# A helical minibinder against ribonuclease VapC

A phenylalanine ringed by leucines lay at the centre of the modelled site on ribonuclease VapC from Opitutae, with charged and polar side chains around the rim. Every structure and outcome here was computed, and none was measured.

Target sequence, possibly one domain of the protein: MTAHYHLDANVVLRFLRNDDPKQSPAAARLFARAKDGKVELSITAVTVAEIFYVLARIYKHARPEAASLILPLCQSAIVGVEQRHRVLDALHRVAKANVDFGDAYLAATAAEHGEQIASFDRDLQAFTDVTTVVPA

Starting minibinder: PTPEELLERYLIVRRPVFAFIGRKQATLDELLARHRAGGLGPEERQQVEDAIEAYQIVIEFWPDGFADYKQAFLREYARALRAAAQ

In silico complex, binder last:
């Protein structure tokens, strides 16, 4: 029987940053166990959004860099990712546009379905593959 | 997306990932040298050993995840090339 854990943002951040003398080795060991098939790991889209925010806004990574640190994790077979295709698309969008992850995820969702966005936010117009309609 | 857009997206991701791995490797090399030099008290030695383990794990994990990312890119790129030829 294999234990299954849902990752919070801090566990991922300790693993990525190696910045805590106790928590970072503990987080790393968890990912090593998952790589060995001894545990299962999952992450939600909301948690991915939090990780991106913390890397970009708190730790001051450039947006493409912040997205790049998360993208291989979310593509990996080791971690189950909620709505993986949308999450990956949203990460590519936040890397190229000055929008939050939520707006990028909205655009990724609309693009996946071939549908339009209803929003008052004109900044979403930067996503040329989707149409944003301003409600009247 | 076009083949050109996909390649640009891939390179935007590849460059920071390799820089990240490189920085982790440099720190690991420093920790290994510090461990090899000796002279650490028991608590400090344990902290250095834990850090070495953590750095080794992240360095091994990221190339695997990036390999999956690269294979996904190659599949999508091949599809885009076929579509452009249509």
């Amino acid at each position: 029987m294999t234990a299954h854990y849902h990752l919070d943002a801090n566990v991922v951040l300790r693993f990525l940053r190696n910045d805590d003398p106790k928590q970072s080795p503990a987080a790393a060991r968890l990912f090593a166990r998952a790589k060995d098939g001894k545990v299962e790991l999952s992450i939600t889209a909301v948690t991915v959004a939090e990780i991106f925010y913390v890397l970009a806004r708190i730790y001051k990574h450039a947006r493409p860099e912040a997205a790049s640190l998360i993208l291989p994790l979310c593509q990996s077979a080791i971690v189950g990712v909620e709505q993986r295709h949308r999450v990956l698309d949203a990460l590519h969008r936040v890397a190229k546009a000055n929008v939050d992850f939520g707006d990028a995820y909205l655009a990724a969702t609309a693009a996946e379905h071939g549908e339009q966005i209803a929003s008052f936010d004109r900044d979403l117009q930067a996503f040329t593959d989707v149409t944003t309609v301003v409600p009247a | 997306p076009t083949p050109e857009e996909l390649l640009e997206r891939y390179l935007i991701v590849r460059r920071p990932v390799f820089a990240f791995i490189g920085r982790k490797q440099a720190t690991l090399d420093e920790l290994l040298a510090r461990h090899r030099a000796g002279g650490l008290g028991p608590e400090e030695r344990q902290q250095v050993e834990d850090a070495i383990e953590a750095y080794q794990i992240v360095i091994e994990f990221w190339p695997d995840g990036f390999a999956d990312y690269k294979q996904a890119f190659l599949r999508e790129y091949a599809r885009a090339l076929r579509a452009a030829a249509q």

Binder helix 1 ran past target L16, S68 and L69, while helix 2 crossed that phenylalanine, F15, and reached target R29, K35 and H92. Each round mutated the baseline, the best design up to that point.

## Round 1: F20H + E53D + F66A

Binding was evaluated for F20H + E53D + F66A, which was predicted to hurt it badly. In the binder, F20 had rested on target L16 and L69, E53 had paired with target R29, and F66 had grazed target P72. A polar histidine may suit leucines poorly, but the new complex was too uncertain for its contacts to be read. The baseline stayed.

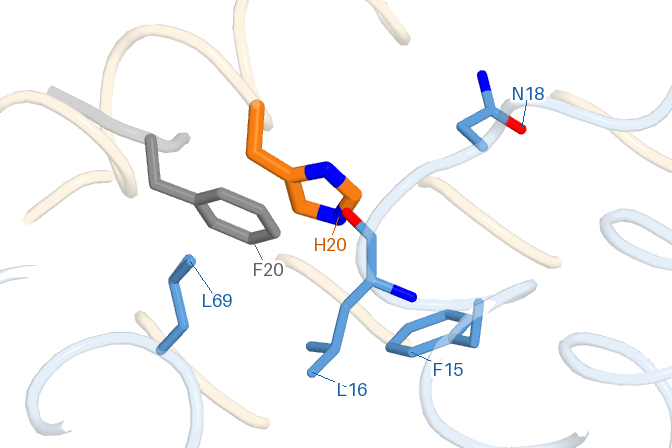
F20H near target F15, L16, N18 and L69, with the old side chain gray, the new one orange and target residues blue. The close-ups each come from a single predicted structure, whose polar contacts are dashed; the discussion ignores those that don't recur across predictions.

## Round 2: R9L + I12T + Y69R

Against the target, the R9L + I12T + Y69R form was predicted to perform far worse than the baseline. Binder R9 and Y69 had both leaned on target H92, with Y69 also hydrogen-bonding to it and touching target L71 and Q75. None of the new side chains held a contact, and binder V13, P16 and F20 lost packing too, suggesting that helix 1 had shifted. The mutations were dropped.

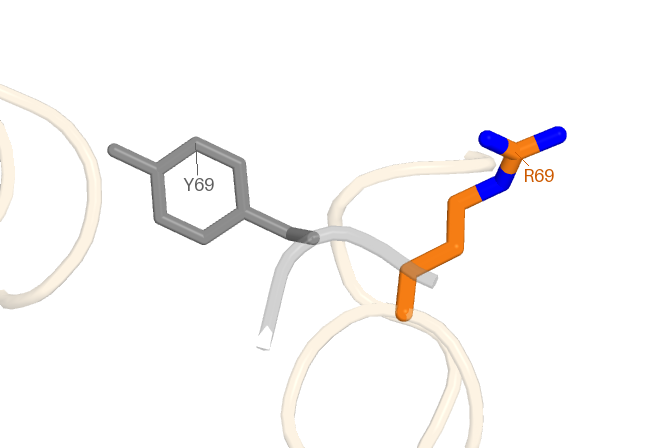
Y69R, with the old binder superposed on the new pose and no target residue near enough to draw.

## Round 3: V58Q + W62Y + Y69F

With V58Q + W62Y + Y69F applied, predicted binding was reduced. Binder Q58 added hydrogen bonds to target N18 and the backbone of F15 and L16, while Y62 traded packing on target F15 and L73 for P72 and a bond to the L69 backbone. However, binder F69, lacking a hydroxyl, kept only packing on target H92, and binder K24 let go of target N18. The new bonds apparently did not cover the losses, and the baseline stood.

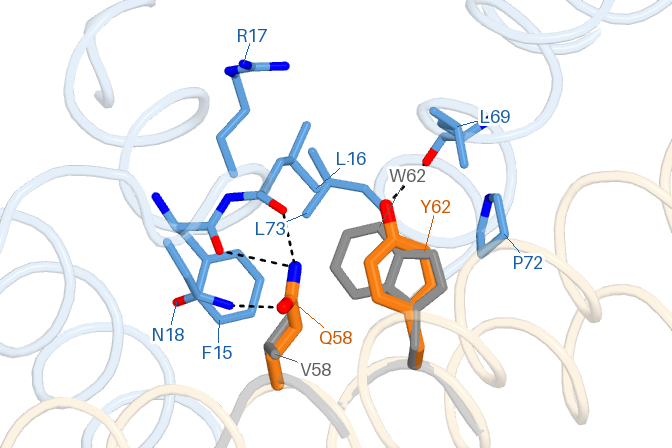
W62Y and V58Q among target F15, L16, N18, L69 and P72.

## Round 4: R9S + R23K + D68Y

When R9S + R23K + D68Y went into the binder, computed affinity fell. Serine no longer reached target H92, and lysine did not reproduce the salt bridge from binder R23 to target E65, despite keeping the charge. Binder Y68 still touched target Q75 but lost the aspartate's bond to the A77 backbone. These rim losses may have added up, and nothing was kept.

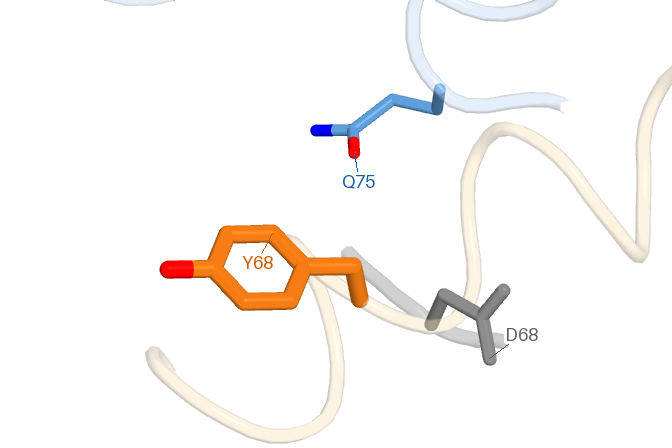
D68Y beside target Q75, with the old binder superposed on the new pose.

## Round 5: E53I + E60R + F61Q

The predicted verdict on E53I + E60R + F61Q was greatly reduced binding. Binder F61 had sat among target F15, F31, L73 and I78. Glutamine reached A32 but left L73 and I78, probably a poor trade in so oily a pocket. Binder I53 could not pair with target R29, and R60, now sharing the charge of nearby target K35, made no lasting contact. The set was discarded.

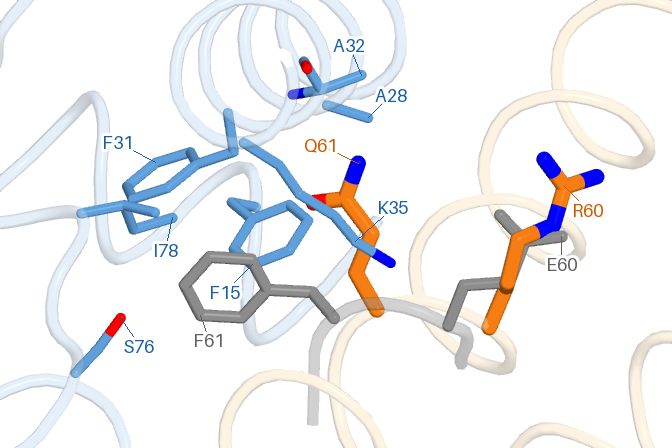
F61Q and E60R near target F15, F31, A32, K35 and I78.

## Round 6: Y55F + V58Q + W62Y

Binding was evaluated for Y55F + V58Q + W62Y, which neither helped nor hurt in the prediction. Binder F55 lay against target N18 as the tyrosine had. Q58 and Y62 repeated their round 3 hydrogen bonds, offset perhaps by binder F20 leaving target L16 and binder K24 leaving target N18. The comparison hinted that Y69F had been the liability in round 3, although Y55F also differed. The baseline was retained.

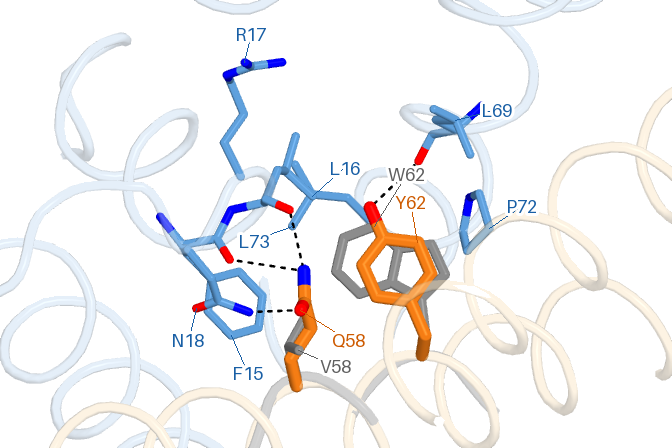
W62Y and V58Q beside target F15, L16, N18, L69 and P72.

## Round 7: F18T + D29N + V58T

Against the target, the F18T + D29N + V58T form was predicted to outperform the baseline. Binder positions 18 and 29 had no stable target contact before or after. V58 had only packed on target F15, whereas threonine, similar in shape but carrying a hydroxyl, hydrogen-bonded to the F15 backbone and to N18. Binder I57 also reached target F15, and binder E60 paired with target K35. V58T was the likeliest contributor, though never tested alone. All three mutations entered the baseline.

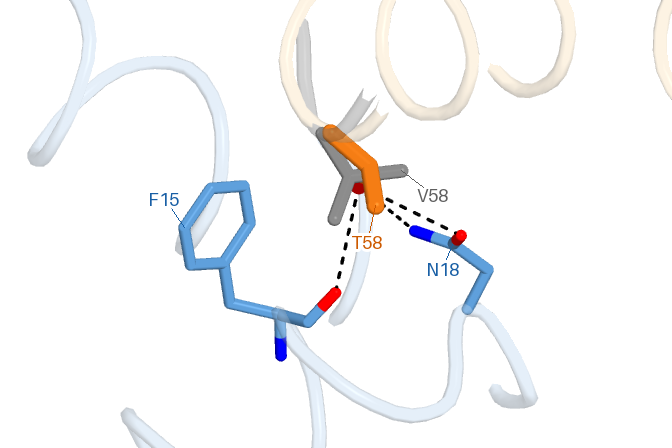
V58T beside target F15 and N18.

## Round 8: K24F + E60Q + F61Y

With K24F + E60Q + F61Y applied, predicted binding was sharply reduced. Binder K24 had donated hydrogen bonds to the backbone of target L16 and R17, whereas phenylalanine could only rest on R17 and N18. Neutral Q60 gave up the salt bridge to target K35. Binder Y61 kept the phenylalanine's contacts, though its hydroxyl may have been costly to bury. The round 7 baseline remained.

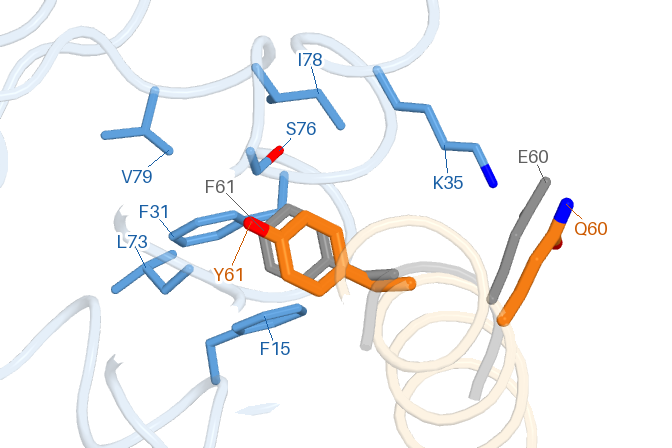
F61Y and E60Q near target F15, F31, K35, L73 and I78.

## Round 9: A51I + E53A + Y69W

When A51I + E53A + Y69W went into the binder, computed affinity fell steeply. Isoleucine made new contact with target N18 and P25, but tryptophan lost target L71 and the hydrogen bond to H92. Alanine removed a salt bridge to target R29, and those from binder D50 to target R29 and binder E60 to target K35 also vanished. The added bulk may have unsettled helix 2, and the set was not kept.

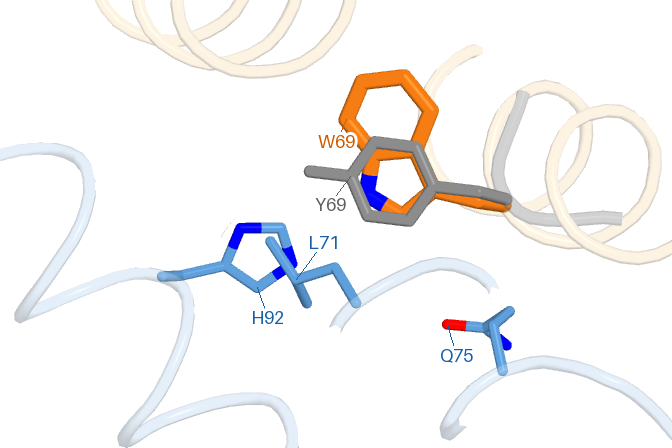
Y69W against target L71, Q75 and H92.

## Round 10: P42D + P63Q + K70E

The predicted verdict on P42D + P63Q + K70E was improved binding. None of these helix 2 positions held a target contact before or after, although binder T58 gained packing on target F15 and binder F61 on target V79. Removing a proline beside F61 and W62 might have let the helix sit better, but the contacts did not establish a cause. All three were carried forward.

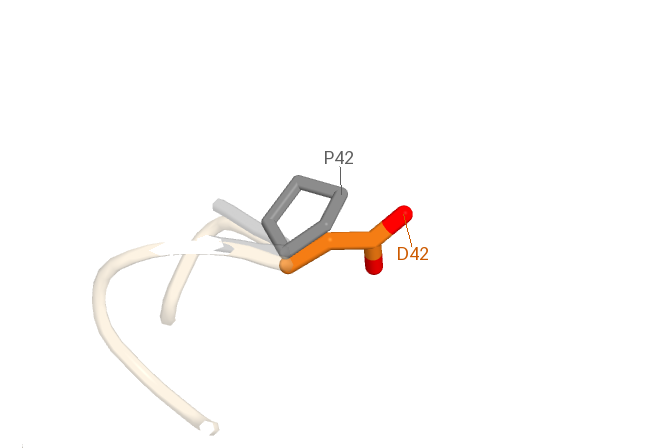
P42D, with no target residue near enough to draw.

## Round 11: K24R + A54D + F61G

Binding was evaluated for K24R + A54D + F61G, which was predicted to hurt it severely. Glycine all but emptied the pocket that binder F61 had filled between target F15, F31, L73, S76, I78 and V79. Arginine kept the charge of binder K24 but none of its hydrogen bonds. Binder D54 gained a bond to target N18, apparently too little to compensate. The round 10 baseline stayed.

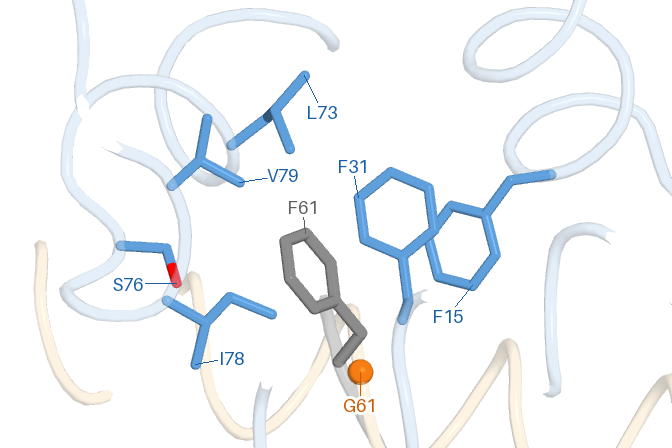
F61G facing target F15, F31, L73, S76, I78 and V79.

## Round 12: I57M + T58I + F61Y

Against the target, the I57M + T58I + F61Y form was predicted to fare much worse than the baseline. Binder M57 preserved packing on target F15, A28 and A32, but I58 could not hydrogen-bond to the target's F15 backbone or N18. Binder Y61 lost target V79, and binder K24 lost its bonds to target R17 and N18. Both the missing hydroxyl at 58 and the added one at 61 were plausible causes. Nothing was adopted.

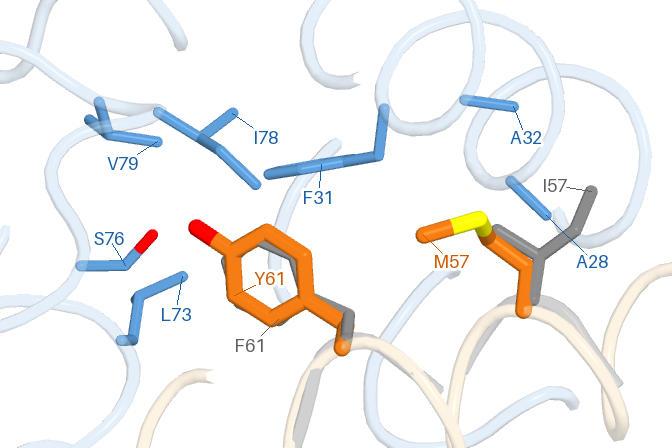
F61Y and I57M near target A28, F31, A32, L73 and V79.

## Round 13: R9P + I12V + K24L

With R9P + I12V + K24L applied, predicted binding was reduced. Binder V12 still met target A95, but proline lost target H92 and could have disturbed helix 1. Leucine, with no donor in its side chain, merely brushed target N18, where binder K24 had bonded to it and to the L16 and R17 backbone. The baseline was unchanged.

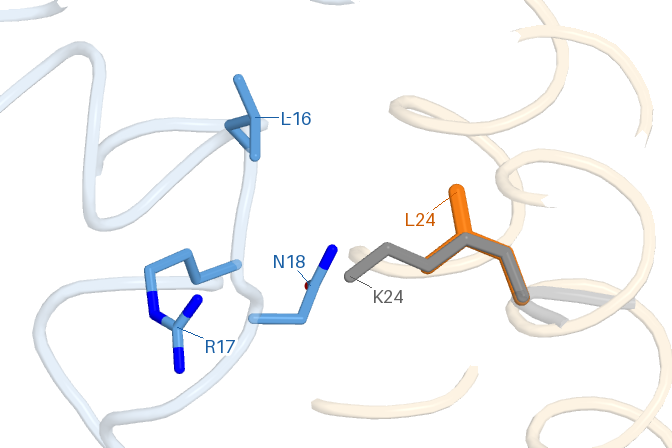
K24L beside target L16, R17 and N18.

## Round 14: I12V + F20T + K24G

When I12V + F20T + K24G went into the binder, computed affinity dropped. Binder V12 exchanged packing on target A95 for a backbone hydrogen bond to S68. Threonine was probably too small to cover target L16 and L69 as binder F20 had, and glycine erased the lysine's hydrogen bonds. Binder W62 also came off target F15. The mutations were set aside.

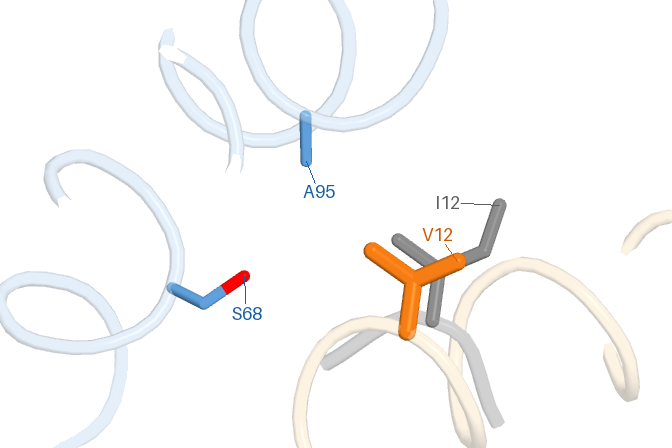
I12V with target S68 and A95.

## Round 15: D50E + W62I + G65M

The predicted verdict on D50E + W62I + G65M was reduced binding. Binder W62 had covered target F15, L16 and P72 and bonded to the L69 backbone, while isoleucine only grazed L16. Binder E50 stayed on target P25 but lost the salt bridge to R29. Methionine added packing on target P72, L73 and S76, seemingly not enough to replace the large ring. The baseline held.

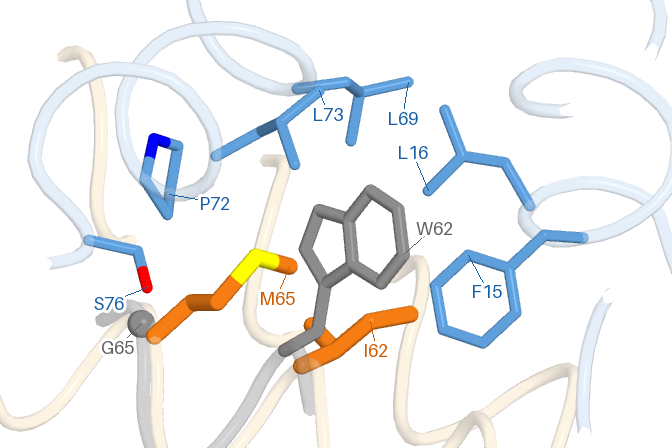
W62I and G65M among target F15, L16, L69, P72, L73 and S76.

## Round 16: R9T + D50Y + Y69T

Binding was evaluated for R9T + D50Y + Y69T, which made no clear difference to the prediction. Binder T9 still touched target H92, and Y50 kept target P25 without the R29 salt bridge. Binder T69 lost target H92, while binder V17 gained target S68 and binder D68 gained target Q75. The tyrosine's hydrogen bond therefore looked dispensable, at least in this combination, tempering the hint from round 6. The baseline was kept.

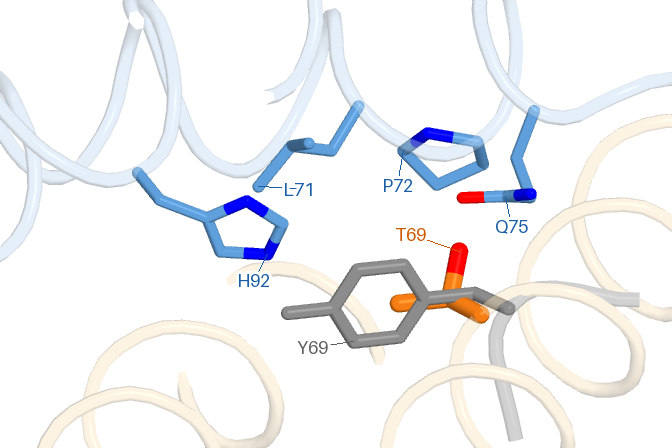
Y69T near target L71, P72, Q75 and H92.

## Round 17: I12A + E53K + A72V

Against the target, the I12A + E53K + A72V form was predicted to be on a par with the baseline. Binder A12 lost target A95, and V72 only skimmed target Q75, as alanine had. Reversing the charge at binder position 53 broke its salt bridge to target R29, and the one from binder D50 went too. These pairs probably contributed little, which argued against blaming position 53 alone for earlier declines. The baseline stayed.

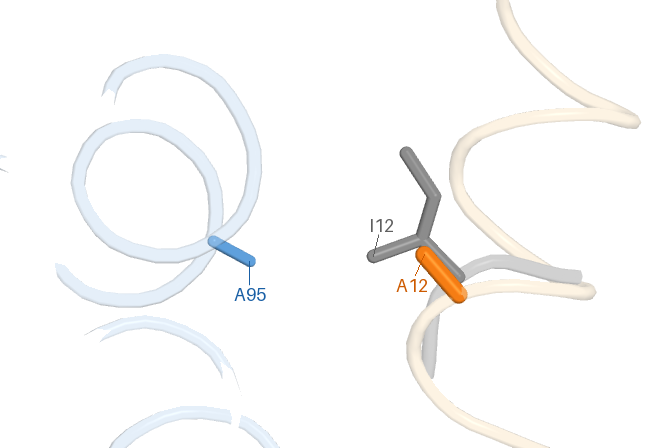
I12A with target A95.

## Round 18: Y55S + T58I + Y69S

With Y55S + T58I + Y69S applied, binding was predicted to weaken. Binder S55 replaced packing on target N18 with a hydrogen bond, but I58 again offered only packing where threonine had bonded, and binder K24 lost target N18. Binder S69 retreated from target L71 and H92. Since a small residue at 69 had been tolerated in round 16, the changes around target N18 seemed the likelier cost. None was kept.

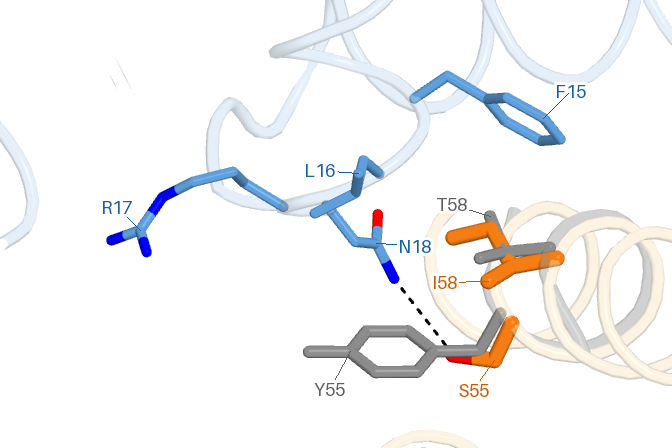
T58I and Y55S beside target F15, L16, R17 and N18.

## Round 19: R9P + F20L + F66Y

When R9P + F20L + F66Y went into the binder, computed affinity fell sharply. Binder L20 kept target L69 but not L16, so hydrophobicity without the ring's reach may have been insufficient. Proline again lost target H92, and Y66 stayed marginal at target P72. Binder P16, K24 and I57 also shed contacts, suggesting a wider disturbance. The set was dropped.

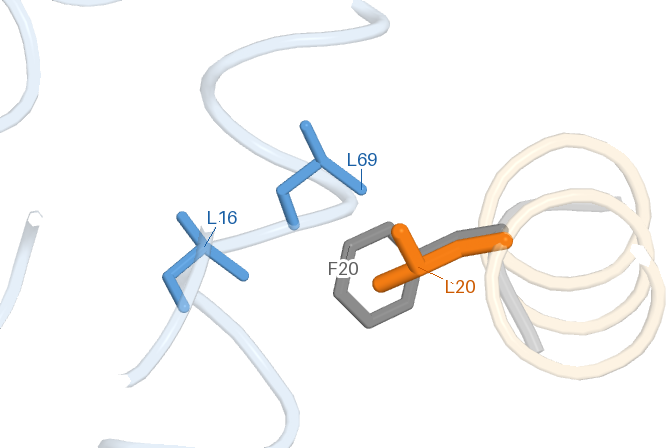
F20L against target L16 and L69.

## The final design

The best design came from round 10 and carried F18T + D29N + P42D + V58T + P63Q + K70E. It was predicted to bind far better than the start, with a confidently modelled interface.

Final sequence: PTPEELLERYLIVRRPVTAFIGRKQATLNELLARHRAGGLGDEERQQVEDAIEAYQITIEFWQDGFADYEQAFLREYARALRAAAQ

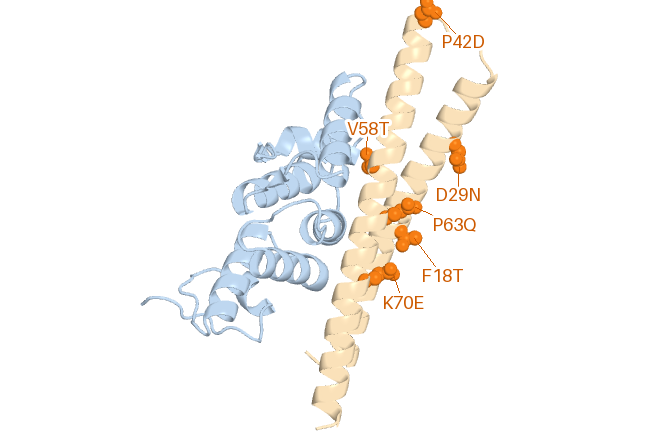
The final complex, with the target pale blue, the binder pale orange and the side chains that differ from the start as orange spheres.

## What the predictions favored

Mutations always came in groups, so these preferences are inferences. The predictions favored an aromatic core on the binder: F61 in the pocket beside target F15 and F31, F20 across target L16 and L69, and W62, or possibly tyrosine, near target L16 and P72. Every set replacing F61 fared far worse, even with tyrosine, and smaller or polar residues at 20 always accompanied a decline.

Beside that core, the target's N18 and the backbone from F15 to R17 appeared to want hydrogen-bonding partners. Lysine at binder position 24 and threonine at 58 supplied them. Sets that replaced the lysine, even with arginine, or put isoleucine at 58 all lost ground.

The rim was more forgiving. Salt bridges to target R29 could be lost, and binder position 69 accepted threonine in one combination, although its other replacements accompanied declines. Overall, the predictions favored keeping the aromatic core and its polar neighbours intact, avoiding proline at binder position 9, and exploring helix positions away from the interface.